Researcher: The target is a PTS EIIB type-3 domain-containing protein from an Erysipelotrichaceae bacterium.

Target sequence: MKKIGLFCVGGLTTTLLVNKMKKIANEQGYPLDISAYPTIEMDVKGKNCDLIILGPQAASSLKDVERKYPNKKVMVCDMLAFSQIDAKKILEAAKALLES

Starting minibinder: QHYEKISEEEFRKRTKRLVRLKKKNKNNKKALRIIRRRGRRLYNRFVRSHGLDRSELADVILDIADEDDDDDNDIPLFMVWVYDGAAPFDDLN

This is the structural model for those sequences.
């Protein structure tokens, strides 16, 4: 089972997004371990991720994260998709990266 | 205490009604203020009735959305709108 870490601000939108991504992944027969973490936990929690998703507020950290984890898949979550809880759009982008 | 409890079925019905009312009244600021207040009261009562945390409430909301074929995410976005930047769970988790 692949591990996705979403590193972003906490809150209700993040909770709904993560839970909806899990639901859709299970419905597609592609179960994923998806968790959200505060961005400050990147050094500890990023190690265990197969894919790192940066929340839109952490987009400026992309190059630093890629440098820290040169062998991991890293993406930035689309701001509109985040705010609209567009879990399917984010999940499909994540799956494309995991499969690449 | 028993009179304060709200079942998941009743919560689902009232949530869907409030979401429909919000959509019908999207240009009516006074109606929206009333609907948001009713939504916050309903959600707080449901949380209290069942001892839910944020993730458990989110799962219930997402289940309602699935049953209602809510492709535009109106139901989960209603929950976000009800709590509008002052989410009641931020200090609880």
């Amino acid at each position: 089972m692949k591990k996705i870490g979403l590193f972003c601000v906490g809150g209700l939108t993040t909770t709904l997004l993560v839970n909806k991504m899990k639901k859709i992944a299970n419905e597609q027969g592609y179960p994923l371990d998806i968790s959200a973490y505060p961005t400050i936990e990147m050094d500890v929690k990023g190690k265990n991720c197969d894919l790192i998703i940066l929340g839109p507020q952490a987009a400026s950290s992309l190059k630093d994260v890629e440098r820290k984890y040169p062998n991991k898949k890293v993406m930035v979550c689309d701001m509109l998709a985040f705010s609209q809880i567009d879990a399917k759009k984010i999940l499909e982008a994540a799956k494309a990266l995991l499969e690449s | 205490q028993h009179y304060e409890k709200i079942s998941e079925e009743e919560f689902r019905k009232r949530t869907k009604r409030l979401v429909r009312l919000k959509k019908k009244n999207k240009n009516n600021k006074k109606a929206l203020r009333i609907i948001r207040r009713r939504g916050r009261r309903l959600y707080n009562r449901f949380v209290r009735s069942h001892g839910l945390d944020r993730s458990e409430l989110a799962d219930v909301i997402l289940d309602i959305a699935d049953e209602d074929d809510d492709d535009d995410n109106d139901i989960p976005l209603f929950m976000v709108w009800v709590y509008d930047g002052a989410a009641p769970f931020d200090d609880l988790n």

All structures and changes in binding here are predicted, not measured.

Do the binder mutations K to L at position 16, R to E at 54, L to V at 77 and V to A at 80 help or hurt?

Modeller: Neither, by prediction, so the start remains the running best. E54 gains a hydrogen bond to target T15 but loses target G11, while A80 shifts from target L12 to T13. V77 keeps the same partners, and binder position 16 has none.

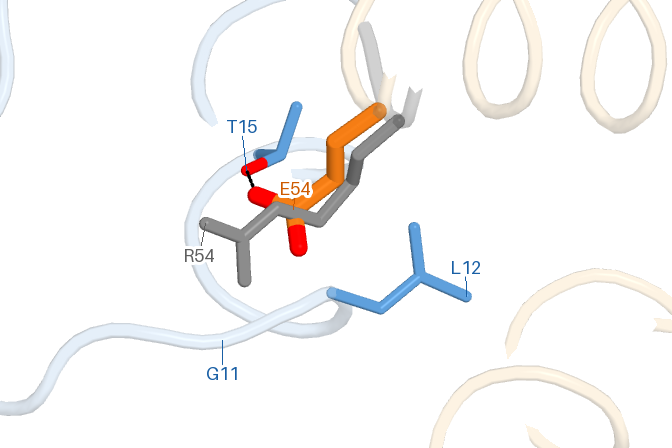
R to E at 54 near target G11, L12 and T15, with old side chains gray, new ones orange and target residues blue. The close-ups each come from a single predicted structure, whose polar contacts are dashed; the discussion ignores those that don't recur across predictions.

Researcher: Is T to L at position 15, R to E at 54, A to P at 87 and D to L at 91 an improvement or a regression?

Modeller: A predicted improvement, and all four enter the running best. E54 again hydrogen-bonds to target T15, which binder A58 now also contacts. The other three make no lasting contact. Since E54 also appears in the previous, neutral variant, it cannot take sole credit.

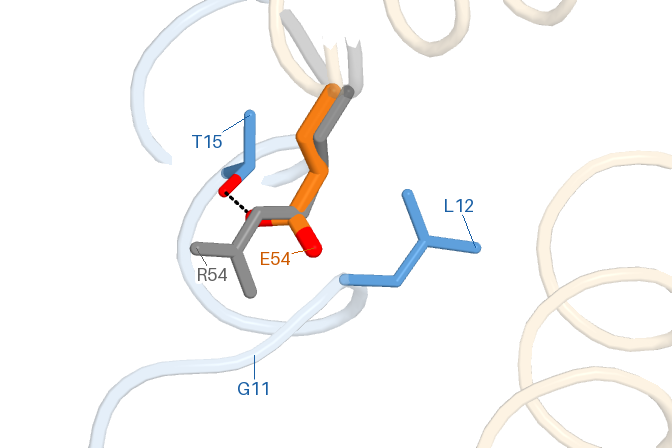
R to E at 54 near target G11, L12 and T15.

Researcher: Does A to R at position 58 with L to K at 62 gain affinity?

Modeller: No, predicted affinity drops sharply, and no reliable complex emerges. In the running best, these helix 3 residues cover target L16, with L62 also against target N19 and K20. Long, positive side chains probably suit neither that hydrophobic spot nor the nearby lysine.

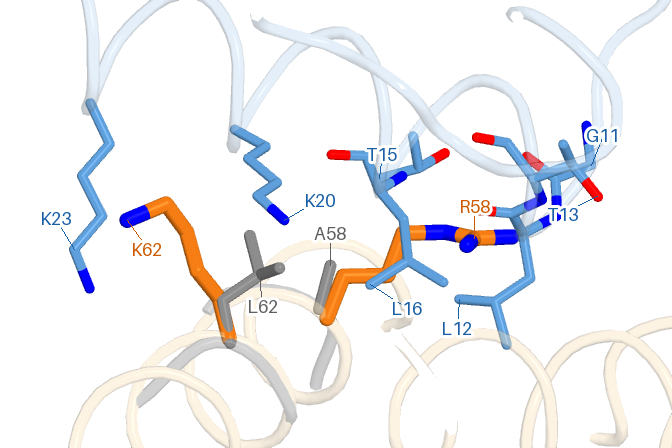
A to R at 58 and L to K at 62, laid onto the earlier pose, near target L16, K20 and K23.

Researcher: How does predicted affinity change with N to V at position 73 and D to I at 84?

Modeller: It falls. Binder loop residue N73 hydrogen-bonds to target K20 and the backbone of target Q84 and I85, which a valine side chain cannot do. Binder position 84 also loses its faint contact with target L12 and T13.

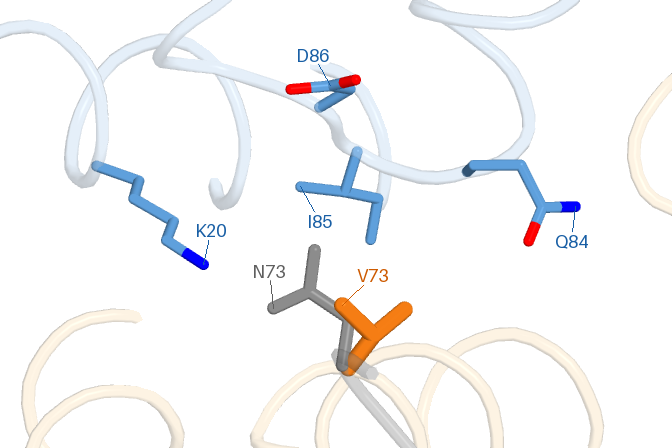
N to V at 73 near target K20, Q84 and I85.

Researcher: Do L to N at position 62, P to R at 76, L to K at 77 and L to M at 92 help or hurt?

Modeller: They hurt predicted binding badly. N62 trades broad packing for a hydrogen bond to the target's L16 backbone. R76 leaves that leucine and brings positive charge near target K20, while K77 loses target I85. The new polar bonds apparently cannot replace the hydrophobic contact.

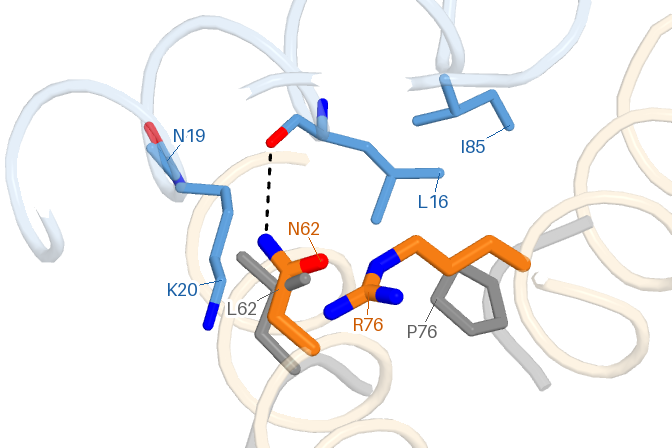
L to N at 62 and P to R at 76 near target L16, K20 and I85.

Researcher: Is I to A at position 61, D to S at 63, D to T at 66 and L to I at 92 an improvement or a regression?

Modeller: A large predicted regression. Both aspartates form salt bridges with target K23, which their neutral replacements only graze. A61 also loses isoleucine's contact with target L16, so either loss could be responsible.

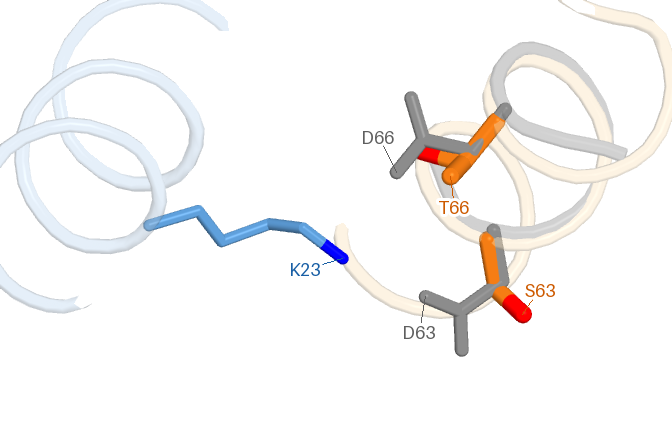
D to S at 63 and D to T at 66 near target K23.

Researcher: Do R to E at position 48, S to D at 55, D to N at 59 and L to I at 77 raise affinity?

Modeller: No, they lower it in the prediction. D55 and N59 still hydrogen-bond to target N19, but the backbone bond from position 55 disappears. I77 keeps target Q84 and loses I85, and position 48 makes no lasting contact. No single cause is isolated.

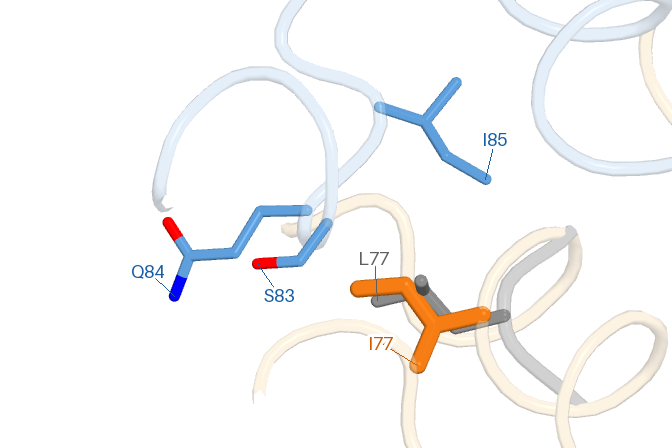
L to I at 77 near target S83, Q84 and I85.

Researcher: What happens to predicted affinity with V to A at position 80 and Y to V at 83?

Modeller: It rises, and both join the running best. These helix 4 positions keep their respective partners, target T13 and L12. Meanwhile binder L57 reaches target L12, and binder D84 meets target G11 and hydrogen-bonds to the L12 backbone. Smaller side chains plausibly let the helix settle closer.

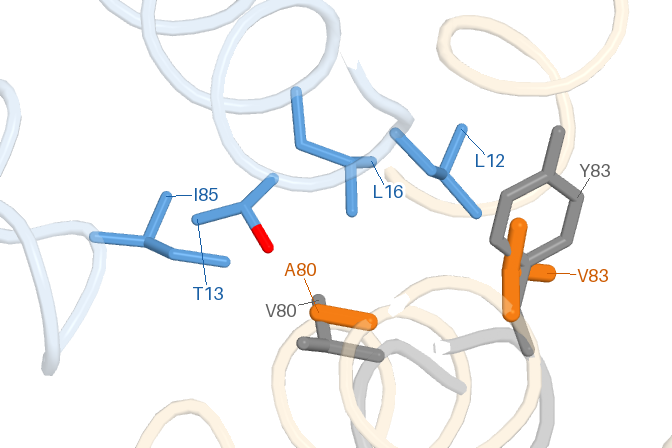
V to A at 80 and Y to V at 83 near target L12 and T13.

Researcher: Do E to Q at position 54, L to W at 57, D to F at 84 and F to H at 89 help or hurt?

Modeller: They hurt greatly in the prediction, leaving no trustworthy binding arrangement. Phenylalanine cannot reproduce D84's hydrogen bonds to target L12 and T13, and tryptophan may crowd that leucine. E54's bond to target T15 and F89's contact with target M79 and S83 are also at stake.

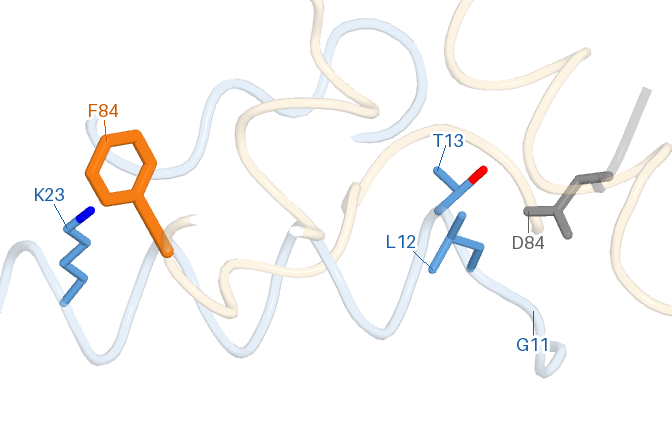
D to F at 84, laid onto the earlier pose, near target G11, L12 and T13.

Researcher: Is W to R at position 81 with P to E at 88 an improvement or a regression?

Modeller: Neither; it is predicted to perform on par and is not kept. R81 gains a glancing contact with target S83 and Q84, and E88 loses one with target Q57. Both positions look peripheral.

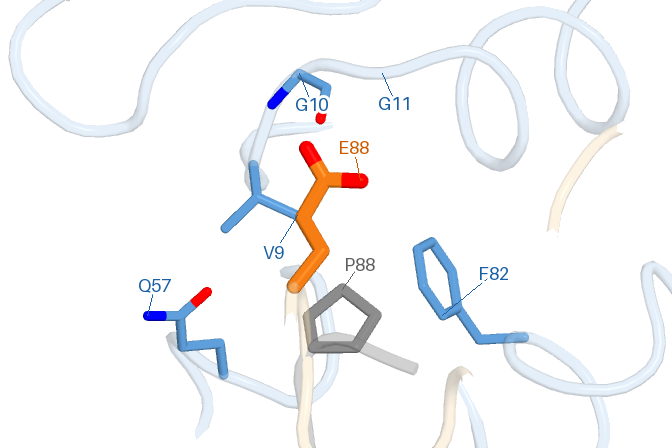
P to E at 88 near target G11, Q57 and F82.

Researcher: Do K to L at position 16, L to V at 77, P to K at 88 and F to D at 89 increase affinity?

Modeller: No, predicted affinity is about unchanged. V77 preserves contact with target Q84 and I85, while L16 and K88 on the binder have no lasting partners. D89 gives up target M79 and S83, suggesting that this contact is dispensable.

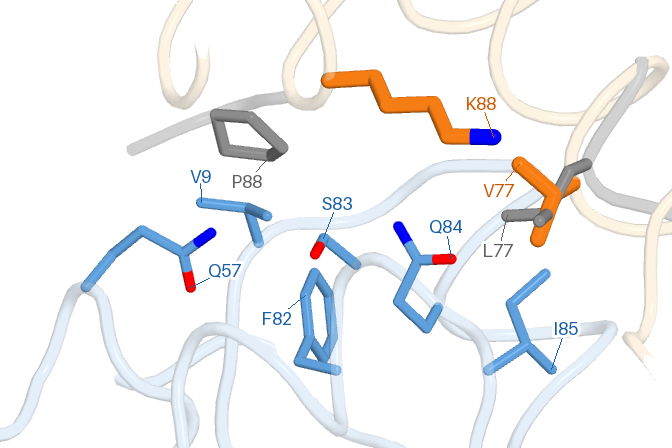
L to V at 77 and P to K at 88 near target Q57, Q84 and I85.

Researcher: How does predicted affinity respond to S to Y at position 55, I to F at 61, A to T at 80 and P to T at 88?

Modeller: It falls steeply. Y55 lies against target T15 but keeps only its backbone bond to target N19. F61 and T80 both reach target L12, while binder E54 and L57 lose it. The extra bulk may disturb the fit around that leucine.

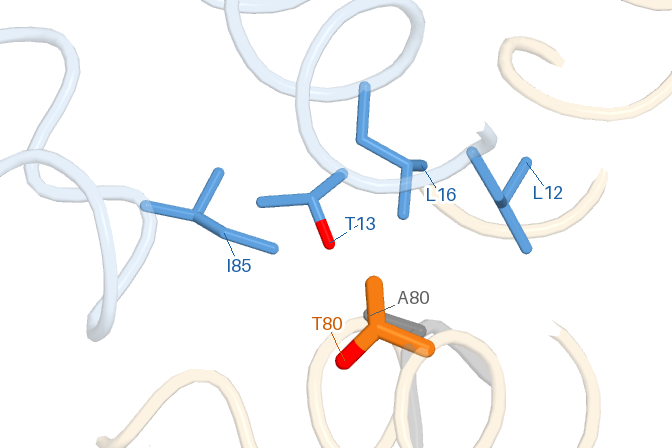
A to T at 80 near target L12, T13 and L16.

Researcher: Do K to R at position 13 and L to I at 77 help or hurt?

Modeller: Neither, in the prediction. Binder R13, in helix 1, makes no lasting contact, and I77 again keeps target Q84 but loses I85. That tolerance suggests the earlier decline with I77 came from its companion mutations.

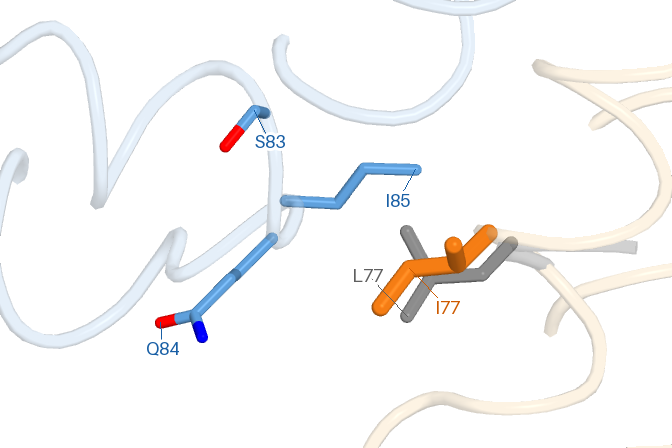
L to I at 77 near target S83, Q84 and I85.

Researcher: Is D to T at position 59 with P to K at 88 an improvement or a regression?

Modeller: A severe predicted regression, with no dependable placement of the binder. K88 is tolerated in an earlier variant, so suspicion falls on T59. Aspartate there hydrogen-bonds to target N19, and branched threonine may reach less well or strain the helix.

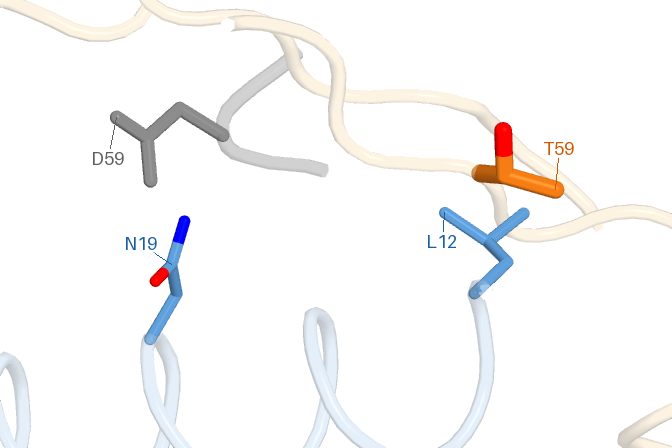
D to T at 59, laid onto the earlier pose, near target L12 and N19.

Researcher: Do L to Q at position 57, D to S at 59, L to V at 62 and D to E at 63 improve affinity?

Modeller: No, predicted affinity is much lower. Q57 on the binder loses target L12, S59 only brushes target N19, and V62 leaves target L16 for K20 and K23. E63 loses the salt bridge to target K23 despite keeping its charge. Binder E54 also detaches, suggesting that helix 3 shifts.

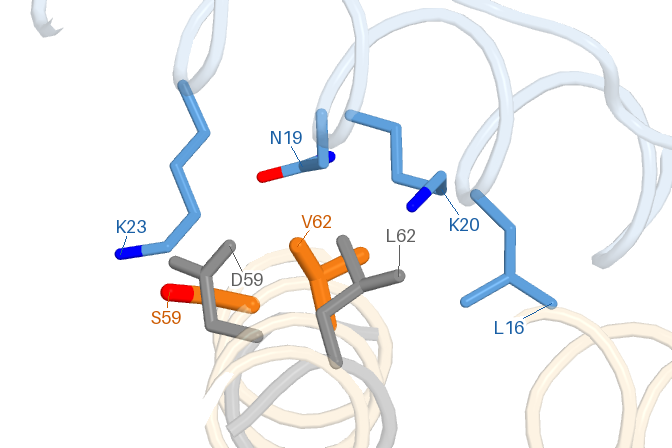
D to S at 59 and L to V at 62 near target L16, N19, K20 and K23.

Researcher: What is the predicted effect of E to V at position 54, L to F at 62, L to I at 77 and F to I at 89?

Modeller: Affinity is predicted to fall sharply. V54 loses target L12 and the hydrogen bond to target T15. F62 loses target N19, and the bonds from binder D63 and N73 to the target's lysines vanish, perhaps displaced by the ring. The contacts lost at 77 and 89 appear expendable from earlier variants.

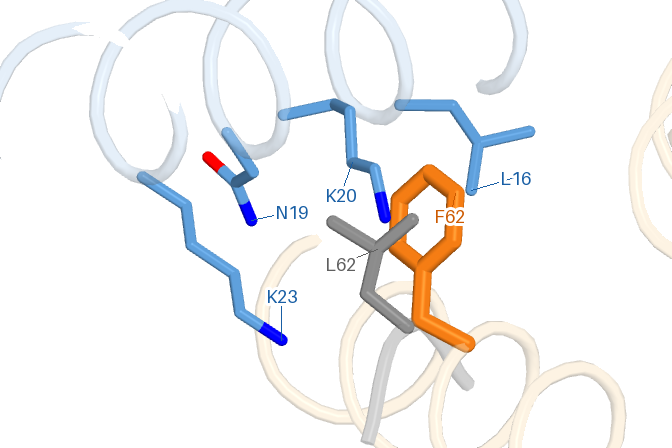
L to F at 62 near target L16, N19, K20 and K23.

Researcher: Do A to N at position 86 and P to E at 88 help or hurt?

Modeller: Neither; predicted binding holds steady. The binder's loop position 86 has no lasting partner either way, and position 88 merely swaps a faint contact with target Q57 for one with target S83.

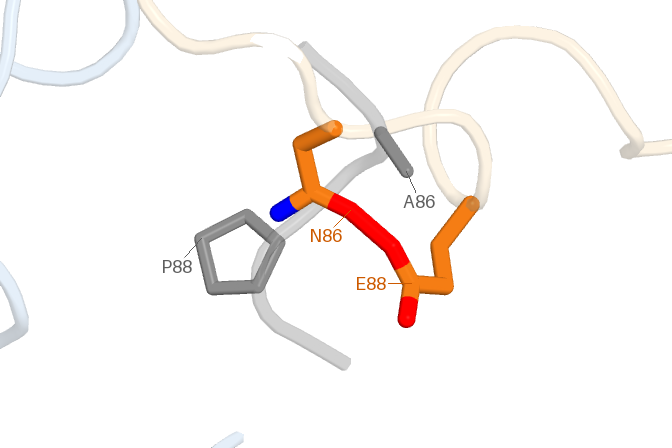
A to N at 86 and P to E at 88, with the old binder laid onto the new pose and no target residue close enough to draw.

Researcher: Which design is best overall?

Modeller: The one carrying L15, E54, A80, V83, P87 and L91. It has a confidently modelled interface and is predicted to bind better than the start.

Final sequence: QHYEKISEEEFRKRLKRLVRLKKKNKNNKKALRIIRRRGRRLYNRFVRSHGLDESELADVILDIADEDDDDDNDIPLFMAWVVDGAPPFDLLN

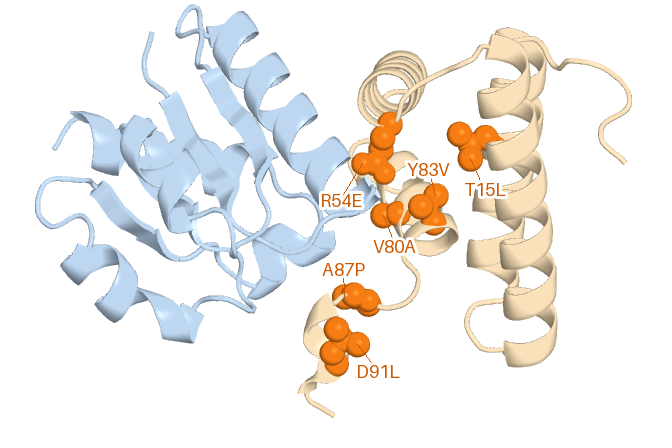
The final complex, with target pale blue, binder pale orange and side chains that differ from the start as orange spheres.

Researcher: What does this target want from a binder?

Modeller: The predictions favor hydrophobic cover for target L12 and L16, from binder L57, A58, I61, L62 and P76, with small residues at 80 and 83. Around that, they favor polar partners: binder E54 for target T15, S55 and D59 for N19, D63 and D66 for K23, N73 for K20, and D84 for L12's backbone and T13.

They disfavor positive charge near target L16 and K20, extra bulk around target L12, and losing those polar partners. Every variant replacing binder L62 fares far worse, whereas position 77 accepts valine or isoleucine, and 81, 86, 88 and 89 tolerate change. Because the mutations come in groups, these preferences for individual positions remain inferences.